The starting design is a 90-residue minibinder set against the tail terminator protein from Pseudomonadota.

Target sequence: MSQPFDPQVVIDRLKPLQALQSVEGAAEYAAVTNLKDFRVPCAYVLLLQERTDDALARPAGRQRAIVTFGVVVAARNYGDQRGERTLEELRPLLGSVRARLMGWMPEVQGSRPVQWTRGDVLDYNHSTLLWADVYQTQHFIGGNPV

Starting binder sequence: QRLTLPEKVMLLVEFLAFPPGDQLAFAAEALGVDVAELESASFTSQGDDDDFVGHLVDRDGRESTRRVPAEEFARKFAEAKERRRERERQ

All structures and binding outcomes here come from computation, not experiment. The binder's first helix lies along a largely nonpolar surface of the target. Binder L5 and P6 meet the target's helices and loops between Y29 and F38, while V9, M10, L12, V13 and L16 extend over its strands. Binder loop residue S45 pairs backbone to backbone with target L122, and S45 and G47 hydrogen-bond to target D123.

## Round 1: P6D, P20A, F43L

P6D, P20A and F43L yield a much looser predicted binder than the starting design. In the first helix, D6 loses proline's contact with target V32 and its backbone hydrogen bond to target Y29. Burying a charge here may be costly, though its effect is not isolated. Binder positions 20 and 43 remain peripheral.

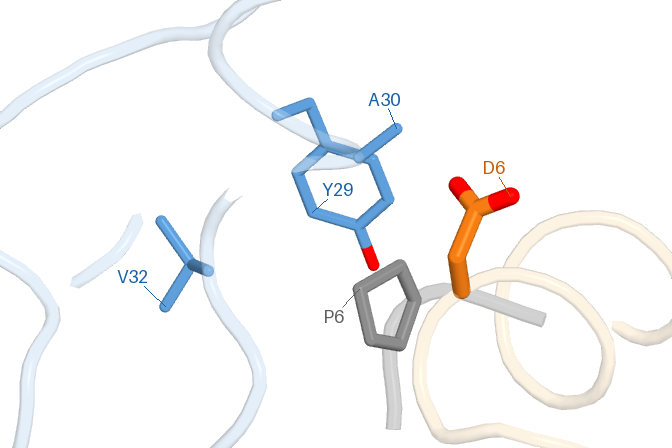
P6D beside target Y29, A30 and V32, with the old side chain gray, the new one orange and target residues blue. Only one of the repeated predictions is pictured each time, with dashes for its possible hydrogen bonds; only those that persist from model to model count as bonds in the text.

## Round 2: L5K, Q46R

Carrying L5K and Q46R, the binder forms a weaker predicted interaction than the starting design. K5 gains a salt bridge to target D123 but leaves N34 and F38, and R46 loses the loop's hydrogen bond to target Y124. The new charge pair apparently does not repay these losses.

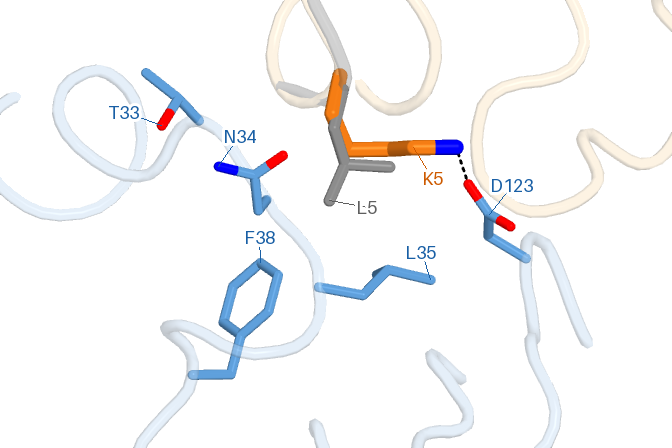
L5K with target T33, N34, L35, F38 and D123.

## Round 3: L12V, L16F

Compared with the starting design, the binder with L12V and L16F shows a loss of predicted affinity. V12 still meets target L122. F16 reaches it too, but gives up target G119, A132 and the backbone hydrogen bond to R118, suggesting that a ring fits this stretch of strand less well.

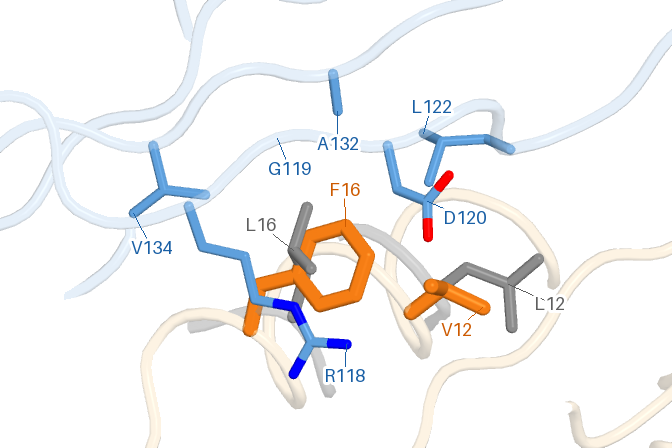
L16F and L12V with target R118, G119, D120, L122, A132 and V134.

## Round 4: V13M, S45D

The V13M and S45D variant is predicted to associate less readily. M13 reaches further across the target's sheet, adding L46, G70, V72 and A132. D45 keeps its backbone pairing but trades a hydrogen bond to target D123 for a close approach of like charges, a plausible source of repulsion.

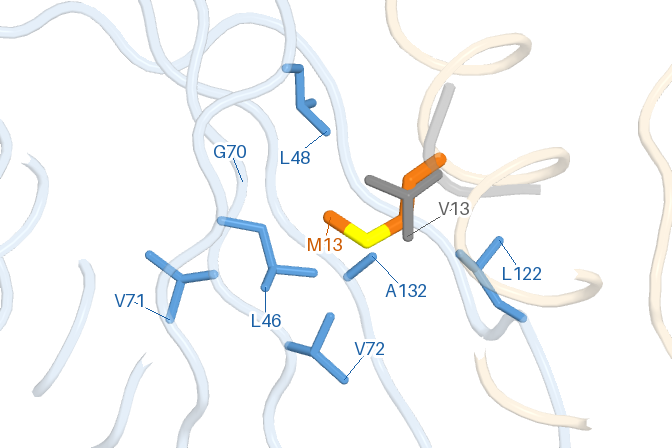
V13M with target L46, L48, G70, V71, V72, L122 and A132.

## Round 5: A17F, G47A

Checked computationally, A17F with G47A looks like a major downgrade. No reliable complex emerges, so contacts cannot explain the result. Binder A17 previously grazed target L48, T68 and V134, where a ring may lack room, and G47 offered its backbone to target D123.

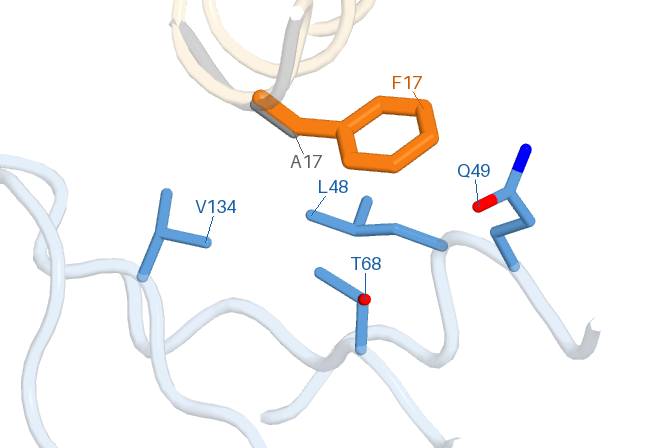
A17F with target L48, Q49, T68 and V134.

## Round 6: V9F, L12I, A17L

Predicted binding with V9F, L12I and A17L worsens sharply, and the binder's placement is again uncertain. All three lie in the first helix, where V9 met target Y29 and L130, and L12 met L122. Enlarging positions 9 and 17 together may crowd the interface.

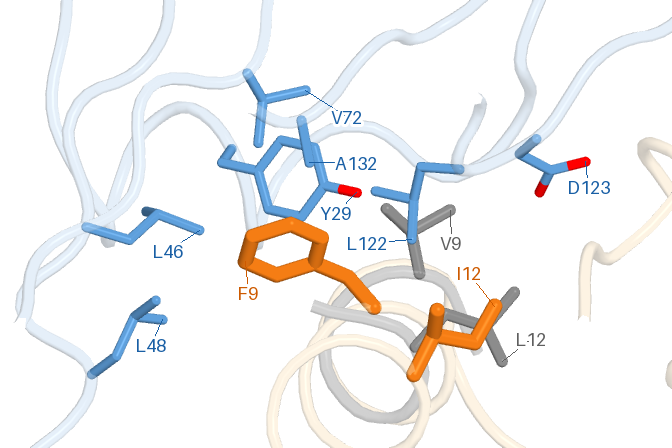
V9F and L12I with target Y29, L46, L48, V72, L122, D123 and A132.

## Round 7: L5G, L16A

Applied to the starting design, L5G and L16A yield a looser predicted binder. G5 only brushes target L35, and A16 scarcely reaches target R118, D120 and V134. Removing both leucines probably leaves too little nonpolar surface buried at the two ends of the helix.

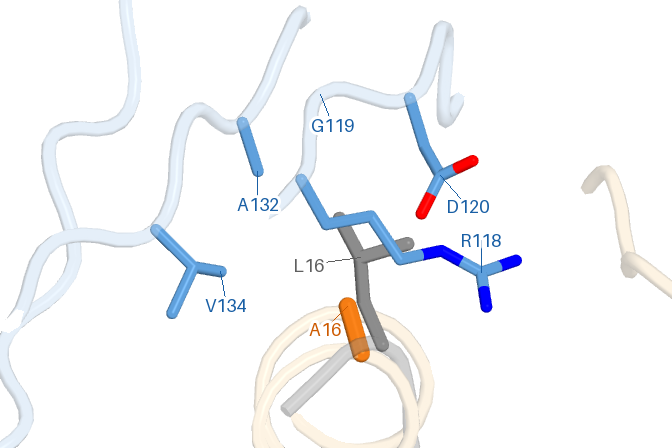
L16A with target R118, G119, D120, A132 and V134.

## Round 8: L16Y, G47R

With L16Y and G47R, the predicted interaction is far weaker, and no dependable pose is found. Tyrosine may be too bulky for leucine's place beside target R118 to D120, but arginine replacing the loop glycine could also contribute. The starting design remains the best design so far.

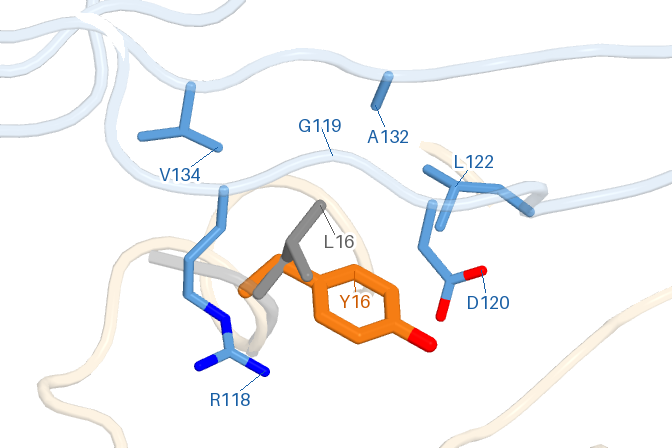
L16Y, with the variant laid onto the earlier design's pose, beside target R118, G119, D120, L122, A132 and V134.

## Round 9: L5Y, P6F, L16I

Relative to the starting design, the binder carrying L5Y, P6F and L16I gains predicted affinity. Y5 retains target L35 and F38, adds T33 and L130, and hydrogen-bonds to D123. Tyrosine thus combines leucine's nonpolar contact with the polar reach that lysine offered. F6 rests against target Y29 and A30, while I16 preserves most of leucine's contacts. Credit cannot be divided, and all three mutations carry forward as the best design so far.

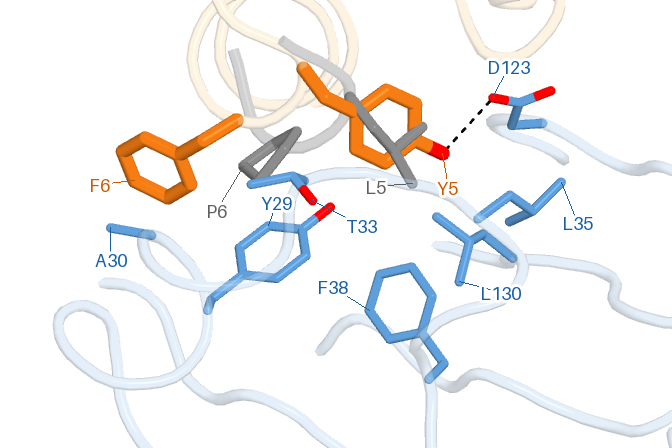
L5Y and P6F with target Y29, A30, T33, L35, F38, D123 and L130.

## Round 10: Y5F, F18W, Q23F

The Y5F, F18W and Q23F variant is expected to associate far less readily than the best design so far. Lacking the hydroxyl, F5 loses target D123. Loop residue W18 loses its backbone hydrogen bond to target R118, which F23 in the second helix now touches. The result is consistent with a useful hydroxyl at position 5, without proving it.

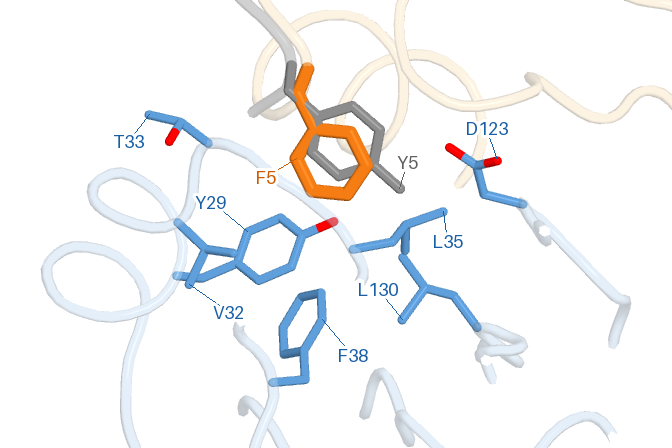
Y5F with target Y29, V32, T33, L35, F38, D123 and L130.

## Round 11: F6Y, S45D

In the model, F6Y with S45D is a substantial downgrade. Y6 keeps the same target partners, Y29 and A30, whereas D45 again puts a negative charge beside target D123. Repulsion is a likely factor, although binder I16 and A17 also lose backbone hydrogen bonds to target R118.

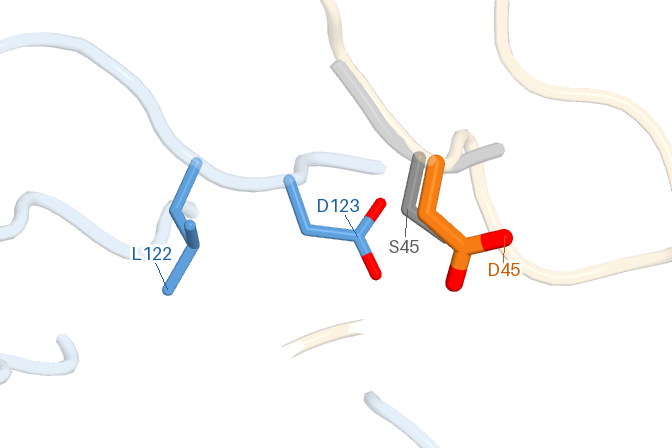
S45D with target L122 and D123.

## Round 12: V13Y, P19Q, T44W

Computed binding with V13Y, P19Q and T44W deteriorates greatly. Y13 spreads across the target's sheet and hydrogen-bonds to the backbone of G70 and V71, but leaves L122. On the binder's first strand, W44 also leaves target L122, reaching Y124 instead. Q19 makes no lasting contact. The larger side chains may displace their neighbors, since binder M10 loses target L46.

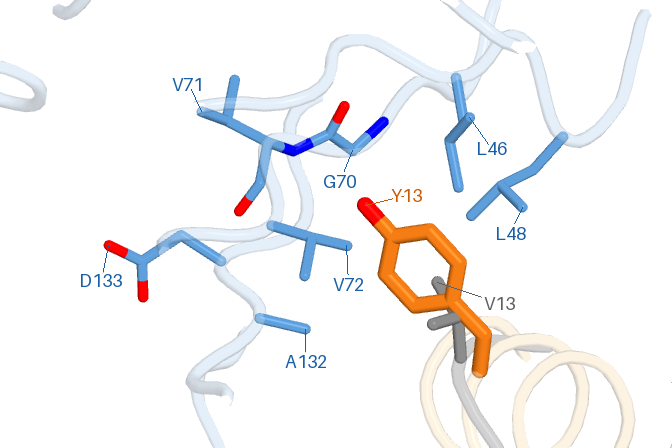
V13Y with target L46, L48, G70, V71, V72, A132 and D133.

## Round 13: Q23K, E88D

Q23K and E88D produce a looser predicted binder. K23 brings a positive charge close to target R118, which probably repels it. In the third helix, the shorter D88 loses a marginal contact with target R51.

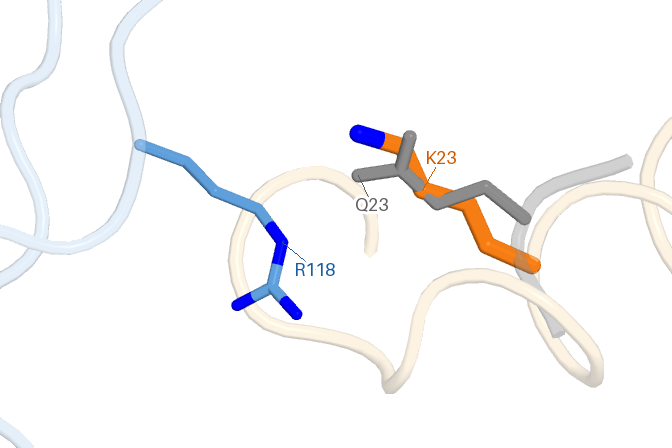
Q23K with target R118.

## Round 14: I16V, G47T

Carrying I16V and G47T, the binder roughly matches the best design so far in predicted strength, and neither mutation is kept. V16 retains all of isoleucine's contacts, suggesting that a smaller branched side chain suffices. T47 loses the backbone hydrogen bond to target D123, so neither that bond nor glycine appears essential.

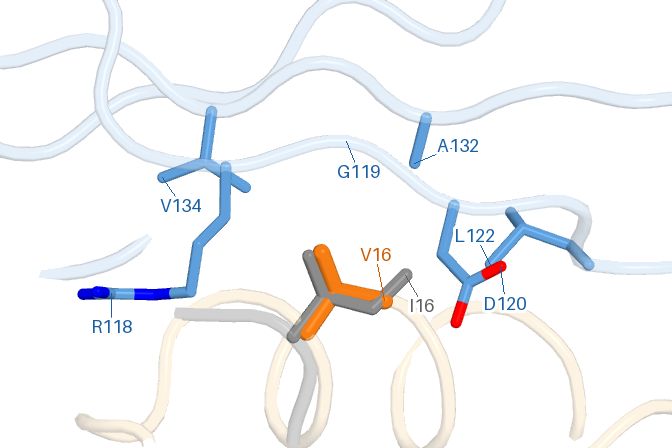
I16V with target R118, G119, D120, L122, A132 and V134.

## Round 15: V13Y, T44W

Against the best design so far, V13Y with T44W shows a large loss of predicted affinity. Y13 hydrogen-bonds to the backbone of target L46 and G70, but both new side chains again abandon target L122. The loss in round 12 therefore does not require P19Q, though these two mutations remain unseparated.

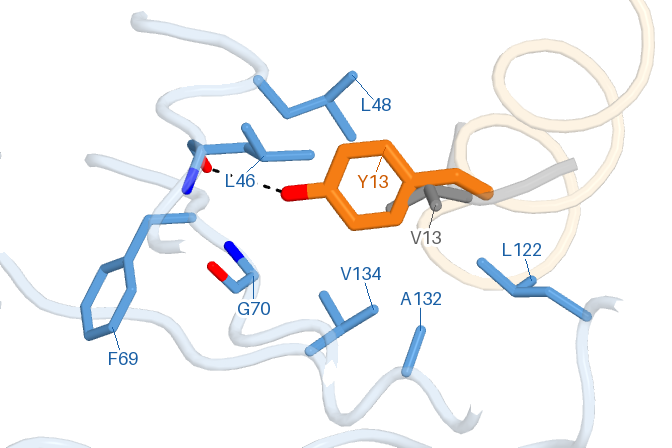
V13Y with target L46, L48, F69, G70, L122, A132 and V134.

## Round 16: L12S, F18V, R84A

The L12S, F18V and R84A variant is predicted to bind much less readily. S12, like the leucine it replaces, only grazes target L122, V18 keeps its backbone hydrogen bond to target R118, and A84 loses a faint contact with target Q49. These small changes hardly explain the drop, which may involve the binder's own folding.

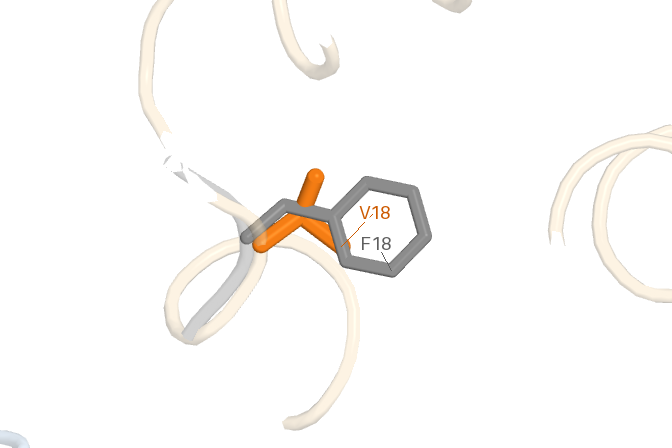
Close-up of F18V, with no target residue near enough to be drawn.

## Round 17: F18W, S42T, E88K

By computation, F18W, S42T and E88K amount to a downgrade. W18 retains the backbone hydrogen bond to target R118 this time, strand residue T42 sits closer against target D120, and K88 loses a slight contact with target R51. The contacts offer no clear cause.

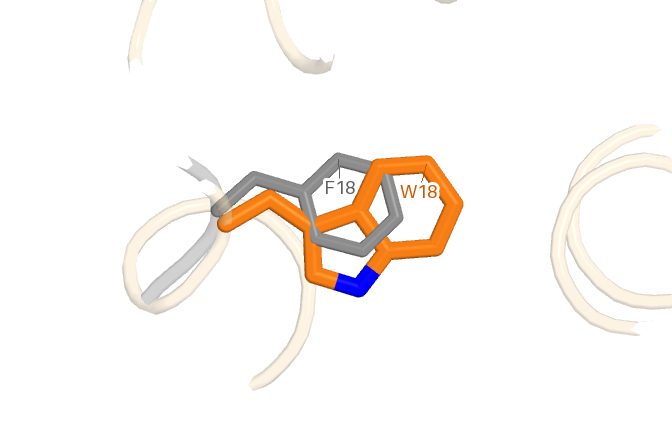
Close-up of F18W, with no target residue near enough to be drawn.

## Round 18: V9L, R84Q

Predicted binding with V9L and R84Q holds about level, and neither is carried forward. L9 gains target F38 and L130 just as binder Y5 loses them, so the contacts seem merely to change hands. Q84 loses its marginal contact with target Q49.

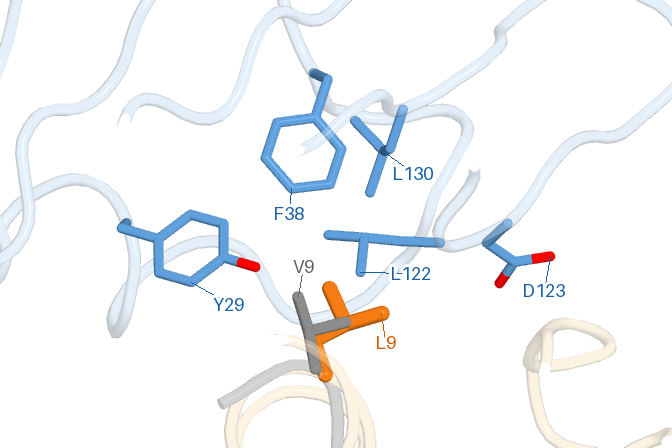
V9L with target Y29, F38, L122, D123 and L130.

## Round 19: F6N, F18Y

Applied to the best design so far, F6N and F18Y yield a tighter predicted binder, and both are kept. N6 stays against target Y29 and A30, restores the backbone hydrogen bond to Y29, and adds hydrogen bonds to the backbone of A30 and V32. A neutral amide plausibly suits these backbone groups better than a ring or a charged aspartate. Y18 has no persistent target contact, though it could act indirectly. Binder I16 and Y18 lose their backbone hydrogen bonds to target R118, while Q23 gains a hydrogen bond to it.

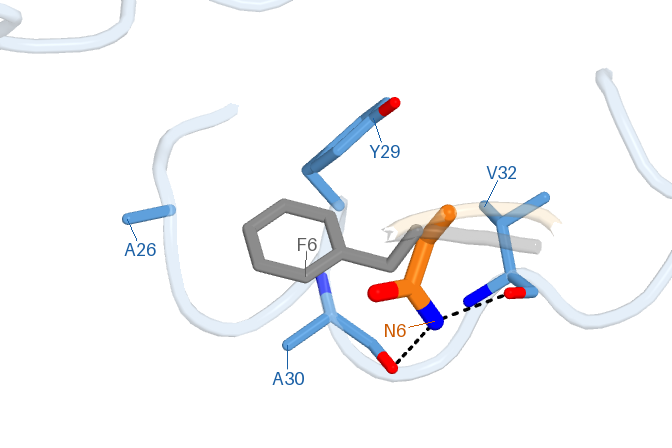
F6N with target A26, Y29, A30 and V32.

## The final design and what the target favors

The best design overall is that of round 19, carrying L5Y, P6N, L16I and F18Y. It is predicted to bind far better than the starting design, with a confidently modelled interface.

Final binder sequence: QRLTYNEKVMLLVEFIAYPPGDQLAFAAEALGVDVAELESASFTSQGDDDDFVGHLVDRDGRESTRRVPAEEFARKFAEAKERRRERERQ

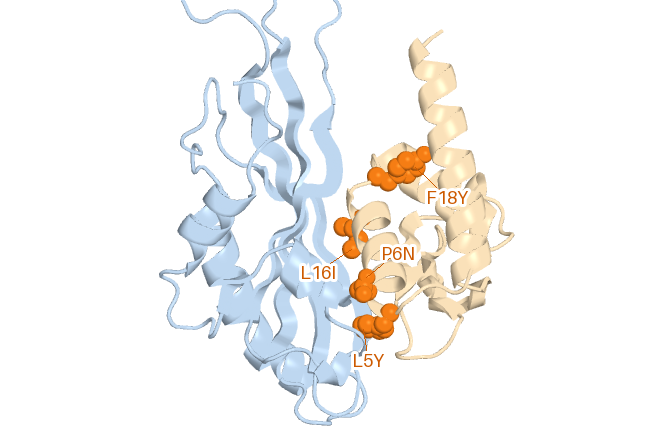
The final complex, with the target pale blue, the binder pale orange and side chains that differ from the start as orange spheres.

The predictions favor a first helix that combines modest nonpolar side chains with polar anchors, although every inference rests on combined mutations. At binder position 5 they favor tyrosine, covering target L35 and F38 while bonding to D123, and at position 6 asparagine, engaging the backbone of the target's helix and loop. Along the sheet they favor valine or leucine at 9, methionine at 10 (never varied), valine at 13, isoleucine or valine at 16, and alanine at 17. Beyond the helix, they favor neutral polar residues: Q23 beside target R118, T44 against V121 and L122, and S45 pairing with L122 and bonding to D123.

The predictions disfavor aromatic bulk at binder positions 9, 13, 16, 17 and 44, trimming positions 5 and 16 to glycine and alanine, and like charges beside target D123 or R118.